Tuning a minibinder against an acyl carrier protein

The target is an acyl carrier protein from Halobacteria: MSDNIGTAVDEIVSDRLQLDADAFDDETSFEEDLDAESLDIVELAEAVEATLGVHIPDDDLAELGTVGAFKEYVENHTE

The starting minibinder is: SREIIRKIEKVIRKFIKYTKRSEEGYKAAVARIKAEAARTGDIALAEKKLKEAEELYIITQKLLKEALIYETTKLLAALAAQ

Predicted complex (target, then binder):
């Protein structure tokens, strides 16, 4: 069974922000659509780094404003 | 206002929750790494993984504290302006 990085990130976002799977998509903004705070973003980054083994520097994290941008970053940095 | 005070309470509650979850996750990661090393005998891999787990834990705790200070300072300034 192959793993999908995008699916794994979706599951982490759903679990850590307590959201139903249909509450967001790749175009969803953390701040504007989900009212996420700085603490929530740190929480997501920690979970993604711990689960998927990717490192996300603070400066890069600040640029990842949507679920899709987050997924793309992780996909590009998990090799 | 009541709204700002409620936001401050929410931020503090999230900080406590996320800090505790990060600590528990770190302890669980350490336990898993040590168990794997005991099973495989690969000490070099275990040392690398333990260092990575510790670094992630330390930076996460630091970032959570910084986020708490940032959010609460912003909200307290808004409250004082009312």
């Amino acid at each position: 069974m192959s793993d999908n990085i995008g699916t794994a990130v979706d599951e982490i976002v759903s679990d850590r922000l307590q959201l139903d799977a249909d509450a967001f998509d790749d175009e969803t903004s953390f701040e504007e659509d989900l009212d996420a705070e700085s603490l929530d973003i740190v929480e997501l980054a920690e979970a993604v780094e711990a689960t998927l083994g990717v490192h996300i520097p603070d400066d890069d994290l600040a640029e990842l404003g949507t679920v899709g941008a987050f997924k793309e970053y992780v996909e590009n940095h998990t090799e | 206002s009541r709204e700002i005070i409620r936001k401050i309470e929410k931020v503090i509650r999230k900080f406590i929750k996320y800090t505790k979850r990060s600590e528990e996750g770190y302890k669980a990661a350490v336990a898993r790494i040590k168990a794997e090393a005991a099973r495989t005998g690969d000490i070099a891999l275990a040392e690398k993984k333990l260092k990575e787990a510790e670094e992630l834990y330390i930076i996460t705790q630091k970032l959570l504290k910084e986020a708490l200070i940032y959010e609460t300072t912003k909200l307290l300034a808004a409250l004082a302006a009312q």

All structures and outcomes here are computed predictions, and none has been tested at the bench.

The first mutant is V11R/K14Y. In the parent, meaning the best design so far, V11 rests on the target's L39 and K14 forms salt bridges with its E37 and D40. Think of this pair as a large downgrade to predicted binding. No reliable complex emerges, perhaps because it gives up charge pairing while putting a charge beside a leucine.

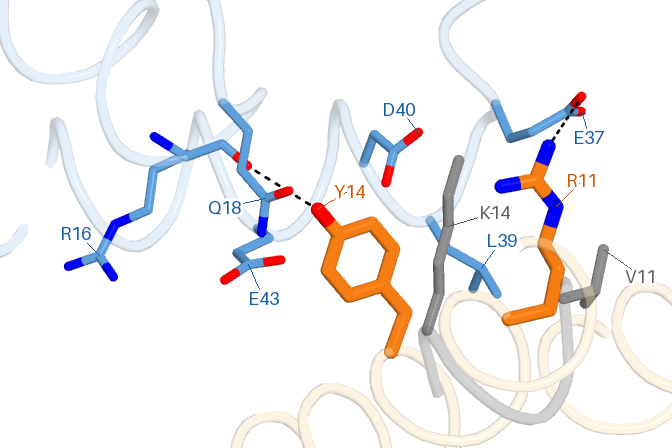
V11R/K14Y near target R16, E37, L39 and D40, with old side chains gray, new ones orange and target residues blue. Throughout, dashed lines are the polar contacts of just the one model drawn; only those that persist from model to model count as bonds in the text.

F15R/T60S changes a phenylalanine lying against target L39 and a threonine lying against target E46. Judged against the parent, it confers greatly diminished binding in the prediction. Its placement is uncertain. Arginine is probably a poor partner for L39, though the serine may share the blame.

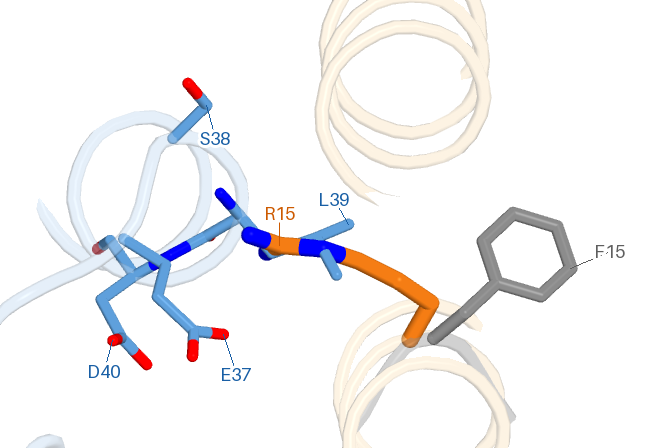
F15R laid onto the parent's pose, near target E37, S38, L39 and D40.

L56Y/T60S combines that serine with a replacement for L56, which sits against target E46, E49 and A50 from the binder's second helix. When both are applied, binding should weaken sharply. Y56 hydrogen bonds to the backbone of E46 but leaves A50, and S60 only grazes E46. Binder S22 gains a hydrogen bond to E46, while binder L64 loses L39. The new bonds apparently cannot repay the lost packing.

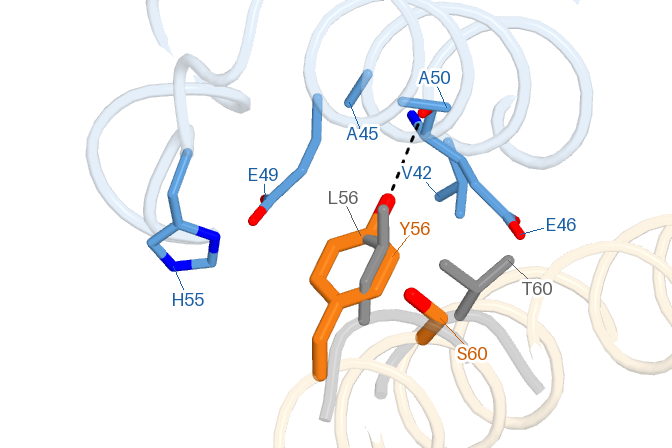
L56Y/T60S with target V42, E46, E49 and A50.

Next is Y18F/T60I. Y18, on the first helix, touches target L39, D40 and E43 and hydrogen bonds to D40, while T60 meets E46. The pair appears to impair predicted binding severely, leaving no trustworthy arrangement. Phenylalanine lacks the hydroxyl for that bond, and isoleucine offers a carboxylate nothing polar, so either could be responsible.

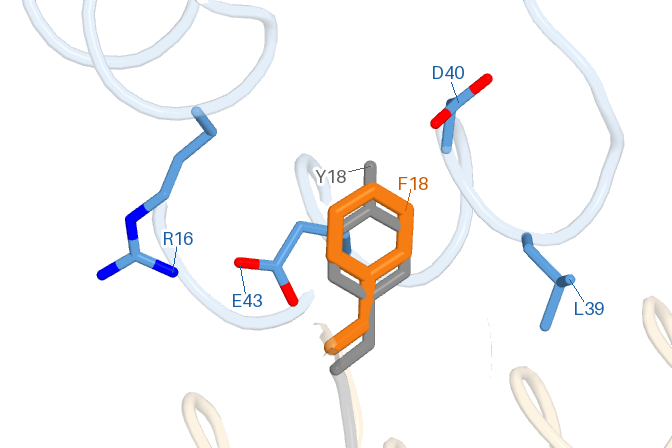
Y18F laid onto the parent's pose, near target R16, L39, D40 and E43.

In R21E/L68A/E71L, the old R21 pairs with target E43 while lying close to the like-charged R16. L68 brushes target L39, and E71 hydrogen bonds to target S38, including its backbone. Think of the trio as a major downgrade to modelled binding. The complex is left unresolved. Plausibly E21 repels E43, and leucine cannot take over the hydrogen bonds of E71.

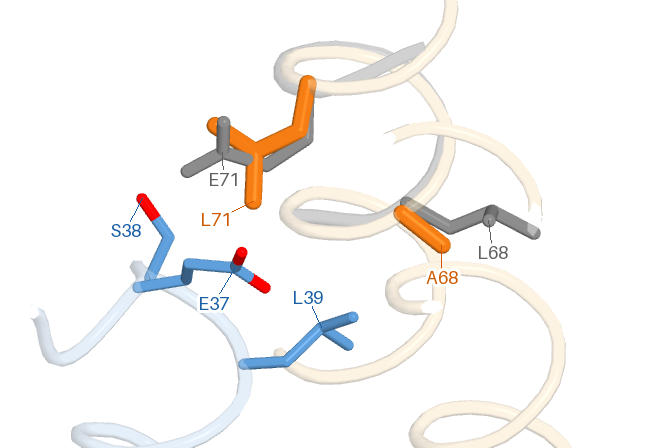
L68A/E71L laid onto the parent's pose, near target E37, S38 and L39.

K14Q/L68H replaces the lysine bridging target E37 and D40 and the leucine at the edge of target L39. Against the parent, it confers much poorer predicted binding, with no dependable docking. This is another setback involving a neutral residue at 14, which suggests the charge matters, though neither mutant isolates it.

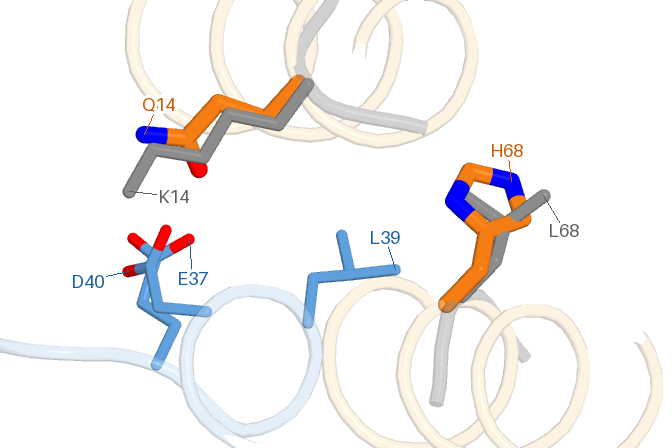
K14Q/L68H laid onto the parent's pose, near target E37, L39 and D40.

F15L/L56F swaps two hydrophobic residues, one on target L39 and the other on target E46, E49 and A50. With these applied, binding should fall steeply. The binder finds no convincing position. Both sites stay greasy, so size and shape probably count too.

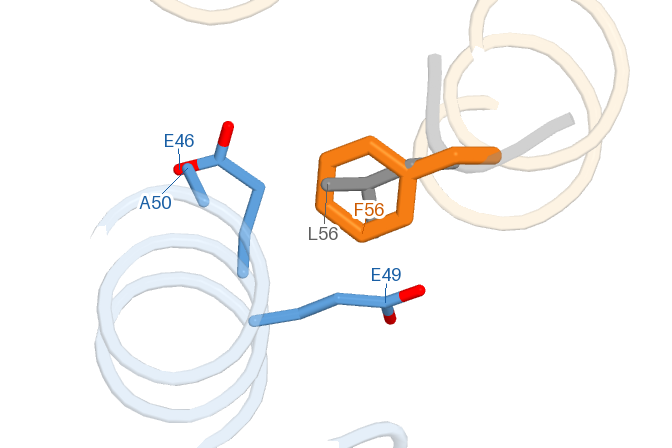
L56F with target E46, E49 and A50.

L56M/T60N/L63R works along the second helix, where L56 touches target E46, E49 and A50, T60 touches E46, and L63 touches V42 and D58. The combination appears to improve predicted binding, and it becomes the parent. R63 keeps V42, forms salt bridges with E49 and D58, and hydrogen bonds to the backbone of target I56. N60 and binder S22 hydrogen bond to E46. Meanwhile M56 only skims the target, binder V11 and L64 ease off L39, and Y18 packs less against D40. Arginine looks the likeliest contributor, since its stem can cover a valine while its tip reaches acids, but it is not tested alone.

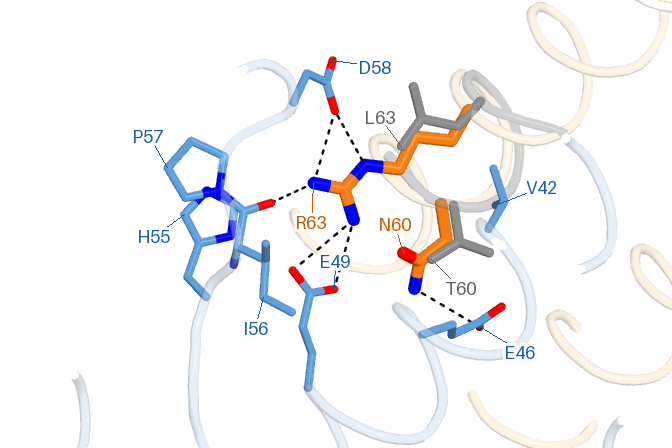
T60N/L63R with target V42, E46, E49, I56 and D58.

R21D/E71R reverses the charges of the binder's partners for target E43 and S38. Think of it as a heavy downgrade to expected binding. D21 now faces E43 with like charge, and R71 leans on target E37 without the old bonds to S38. Binder V11 regains L39 and the backbone of A67 bonds to S38, which seems too little compensation.

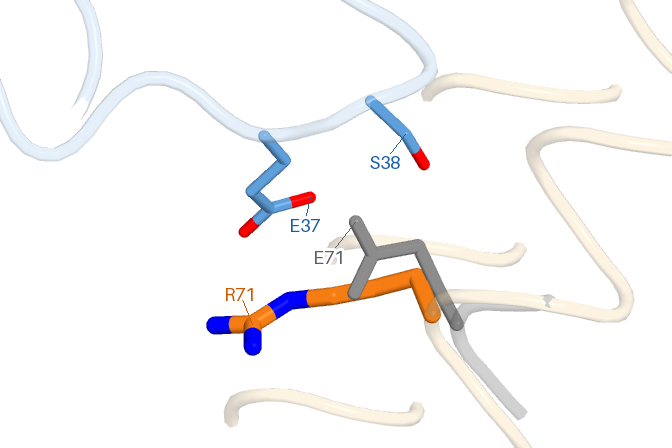
E71R with target E37 and S38.

R63F/E71Y puts aromatic rings in place of the arginine bridging target E49 and D58 and the glutamate holding target S38. Compared with the parent, it confers far weaker modelled binding. No clear binding mode remains, probably because polar anchors are removed at two separate sites.

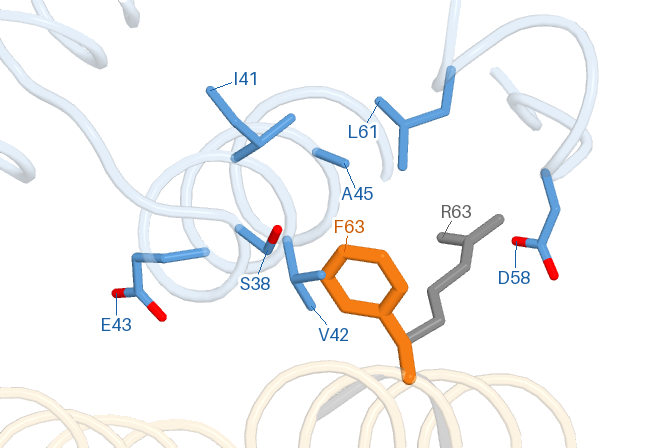
R63F laid onto the parent's pose, near target V42, A45, D58 and L61.

K27P/M56L changes a lysine with no lasting target contact and a methionine that just reaches target E49 and H55. When the two are applied, binding should strengthen, and this mutant takes over as parent. The restored L56 settles on E49 and A50, although binder S22 and N60 lose their hydrogen bonds to E46. Leucine's closer fit may explain the gain. P27 stays off the target, so contacts cannot say what it adds. Proline usually disrupts helices, and any effect may come through the binder's own shape.

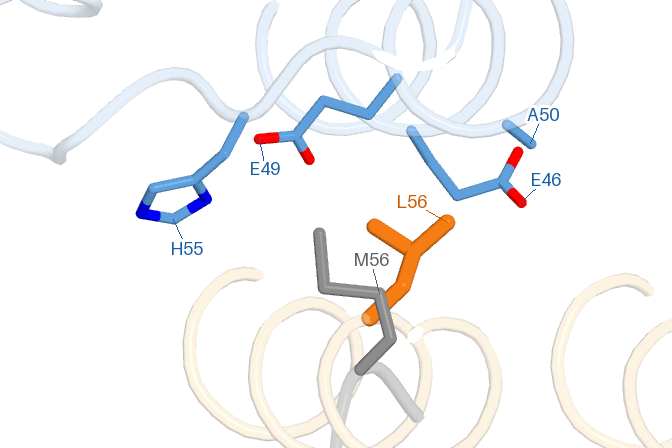
M56L with target E46, E49, A50 and H55.

V11D/L56K/E71Y alters a valine at the fringe of target E37 and L39, the leucine on target E49 and A50, and the glutamate on target S38. It appears to impair predicted binding badly, and the docking is undetermined. An aspartate near E37, the loss of leucine's packing and the removal of the S38 partner could each contribute.

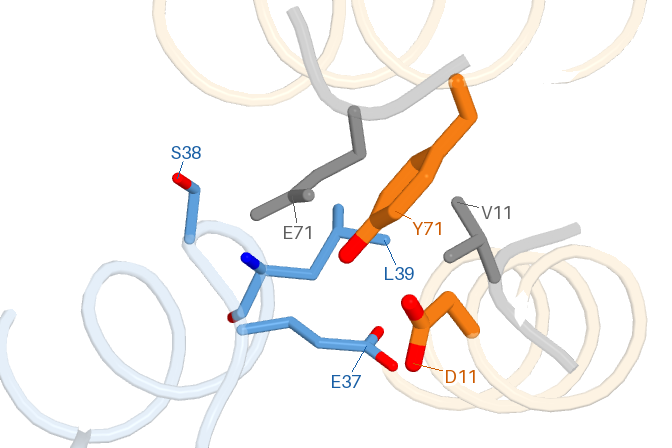
V11D/E71Y laid onto the parent's pose, near target E37, S38 and L39.

Y18W/L64S/A67E involves the tyrosine bonded to target D40, a leucine on target V42 and an alanine tucked against target S38 and L39. Think of it as a steep downgrade to computed binding. No credible complex forms. Tryptophan lacks the hydroxyl, serine covers less of V42, and glutamate brings bulk and charge to a close contact, but their effects cannot be separated.

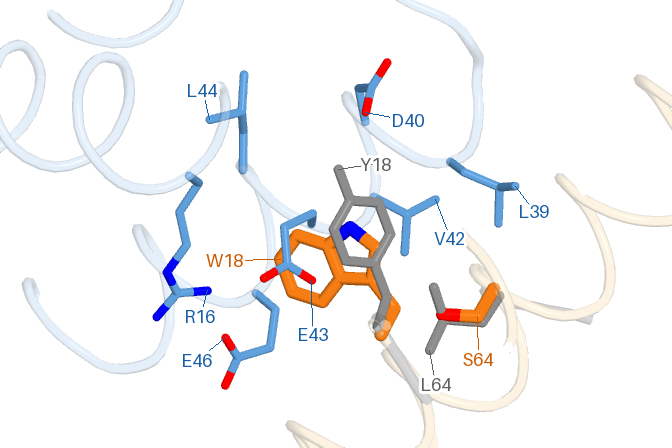
Y18W/L64S laid onto the parent's pose, near target L39, D40, V42 and E43.

In I59R/N60T, the old isoleucine hardly reaches target H55 and the asparagine lies on target E46. Judged against the parent, the pair confers improved predicted binding and is carried forward. R59 forms a salt bridge with E49 and both touches and hydrogen bonds to H55. T60 stays on E46, where binder R21 and L56 now pack too. A long, positive side chain seems to make use of an underused position, though the returning threonine may also help.

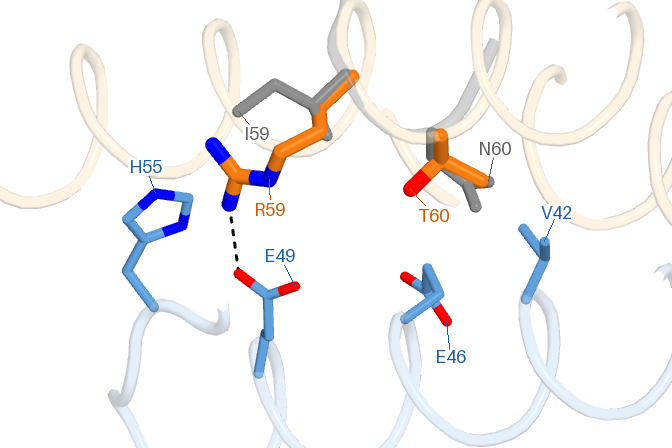
I59R/N60T with target V42, E46, E49 and H55.

L56V/K62R/R63K makes conservative replacements. L56 covers target E46, E49 and A50, and K62 has no persistent contact. R63 touches target V42 and L61, bridges E49 and D58, and bonds to the I56 backbone. With these changes, binding should weaken greatly. V56 retains only E49, and R62 stays clear of the target. K63 keeps V42 and pairs with E46 and D58, but lets go of E49, I56 and L61. Binder R21 also loses E46. Charge alone seems insufficient without arginine's reach and leucine's length.

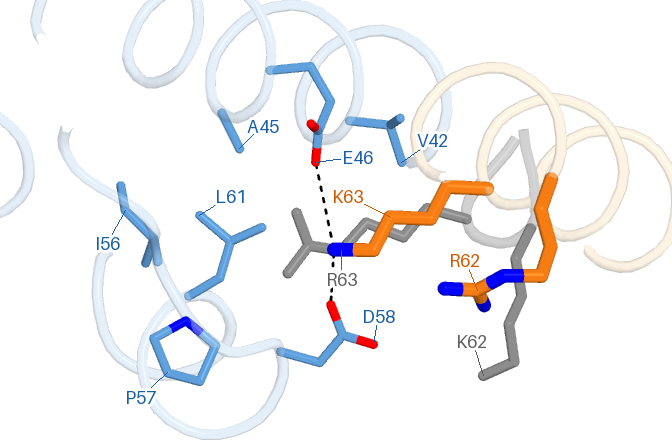
K62R/R63K with target V42, E46, I56, D58 and L61.

K10R/Y18D changes a lysine glancing off target E37 and the tyrosine spanning target L39, D40 and E43. It appears to impair modelled binding markedly, and the binder shifts position. R10 makes no sustained contact, while D18 hydrogen bonds to S38 and touches L39. Binder K14 loses its salt bridges to E37 and D40, and R21 takes them up. A short acid among the target's acids may be what drives the move.

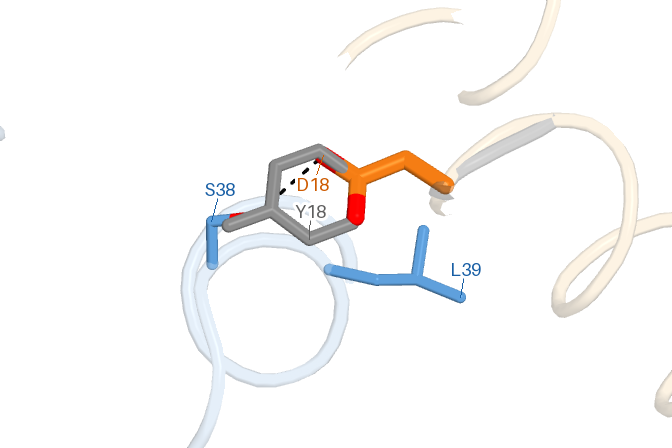
Y18D with target S38 and L39, the old binder laid onto the new pose.

The best design overall is the one produced by I59R/N60T. It differs from the start by K27P/I59R/L63R, is predicted to bind far better, and has a confidently modelled interface.

Its sequence is: SREIIRKIEKVIRKFIKYTKRSEEGYPAAVARIKAEAARTGDIALAEKKLKEAEELYIRTQKRLKEALIYETTKLLAALAAQ

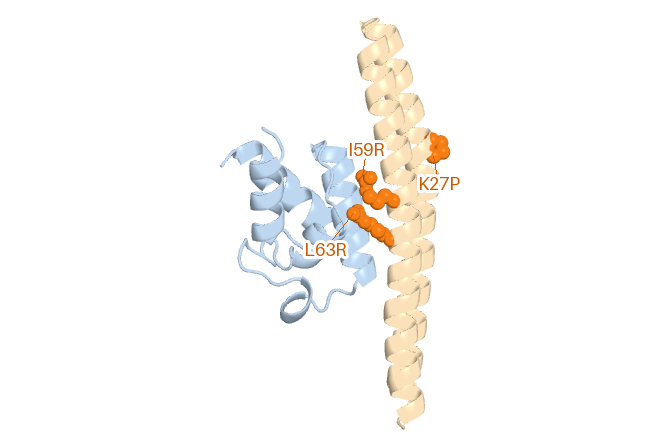
The final complex, with the target pale blue, the binder pale orange and side chains that differ from the start as orange spheres.

For this target, the predictions favor a hydrophobic core framed by positive charge. Binder F15, Y18 and a small A67 cover target L39, L64 covers V42, and L56 fits against E46, E49 and A50. Around them, binder K14 pairs with E37 and D40, R21 with E43 and E46, R59 with E49, and R63 with E49 and D58. The tyrosine hydroxyl at 18 supplies a hydrogen bond to target D40, glutamate at 71 holds target S38, and a modest polar residue at 60, threonine or asparagine, suits target E46.

The predictions disfavor acids at binder positions 18 and 21, an uncharged residue at 14, and charges in place of V11, F15 or A67. They also disfavor aromatic, shorter or charged residues at 56, and giving up R63 or E71. Every mutant combines replacements, so these preferences are inferences from groups of changes.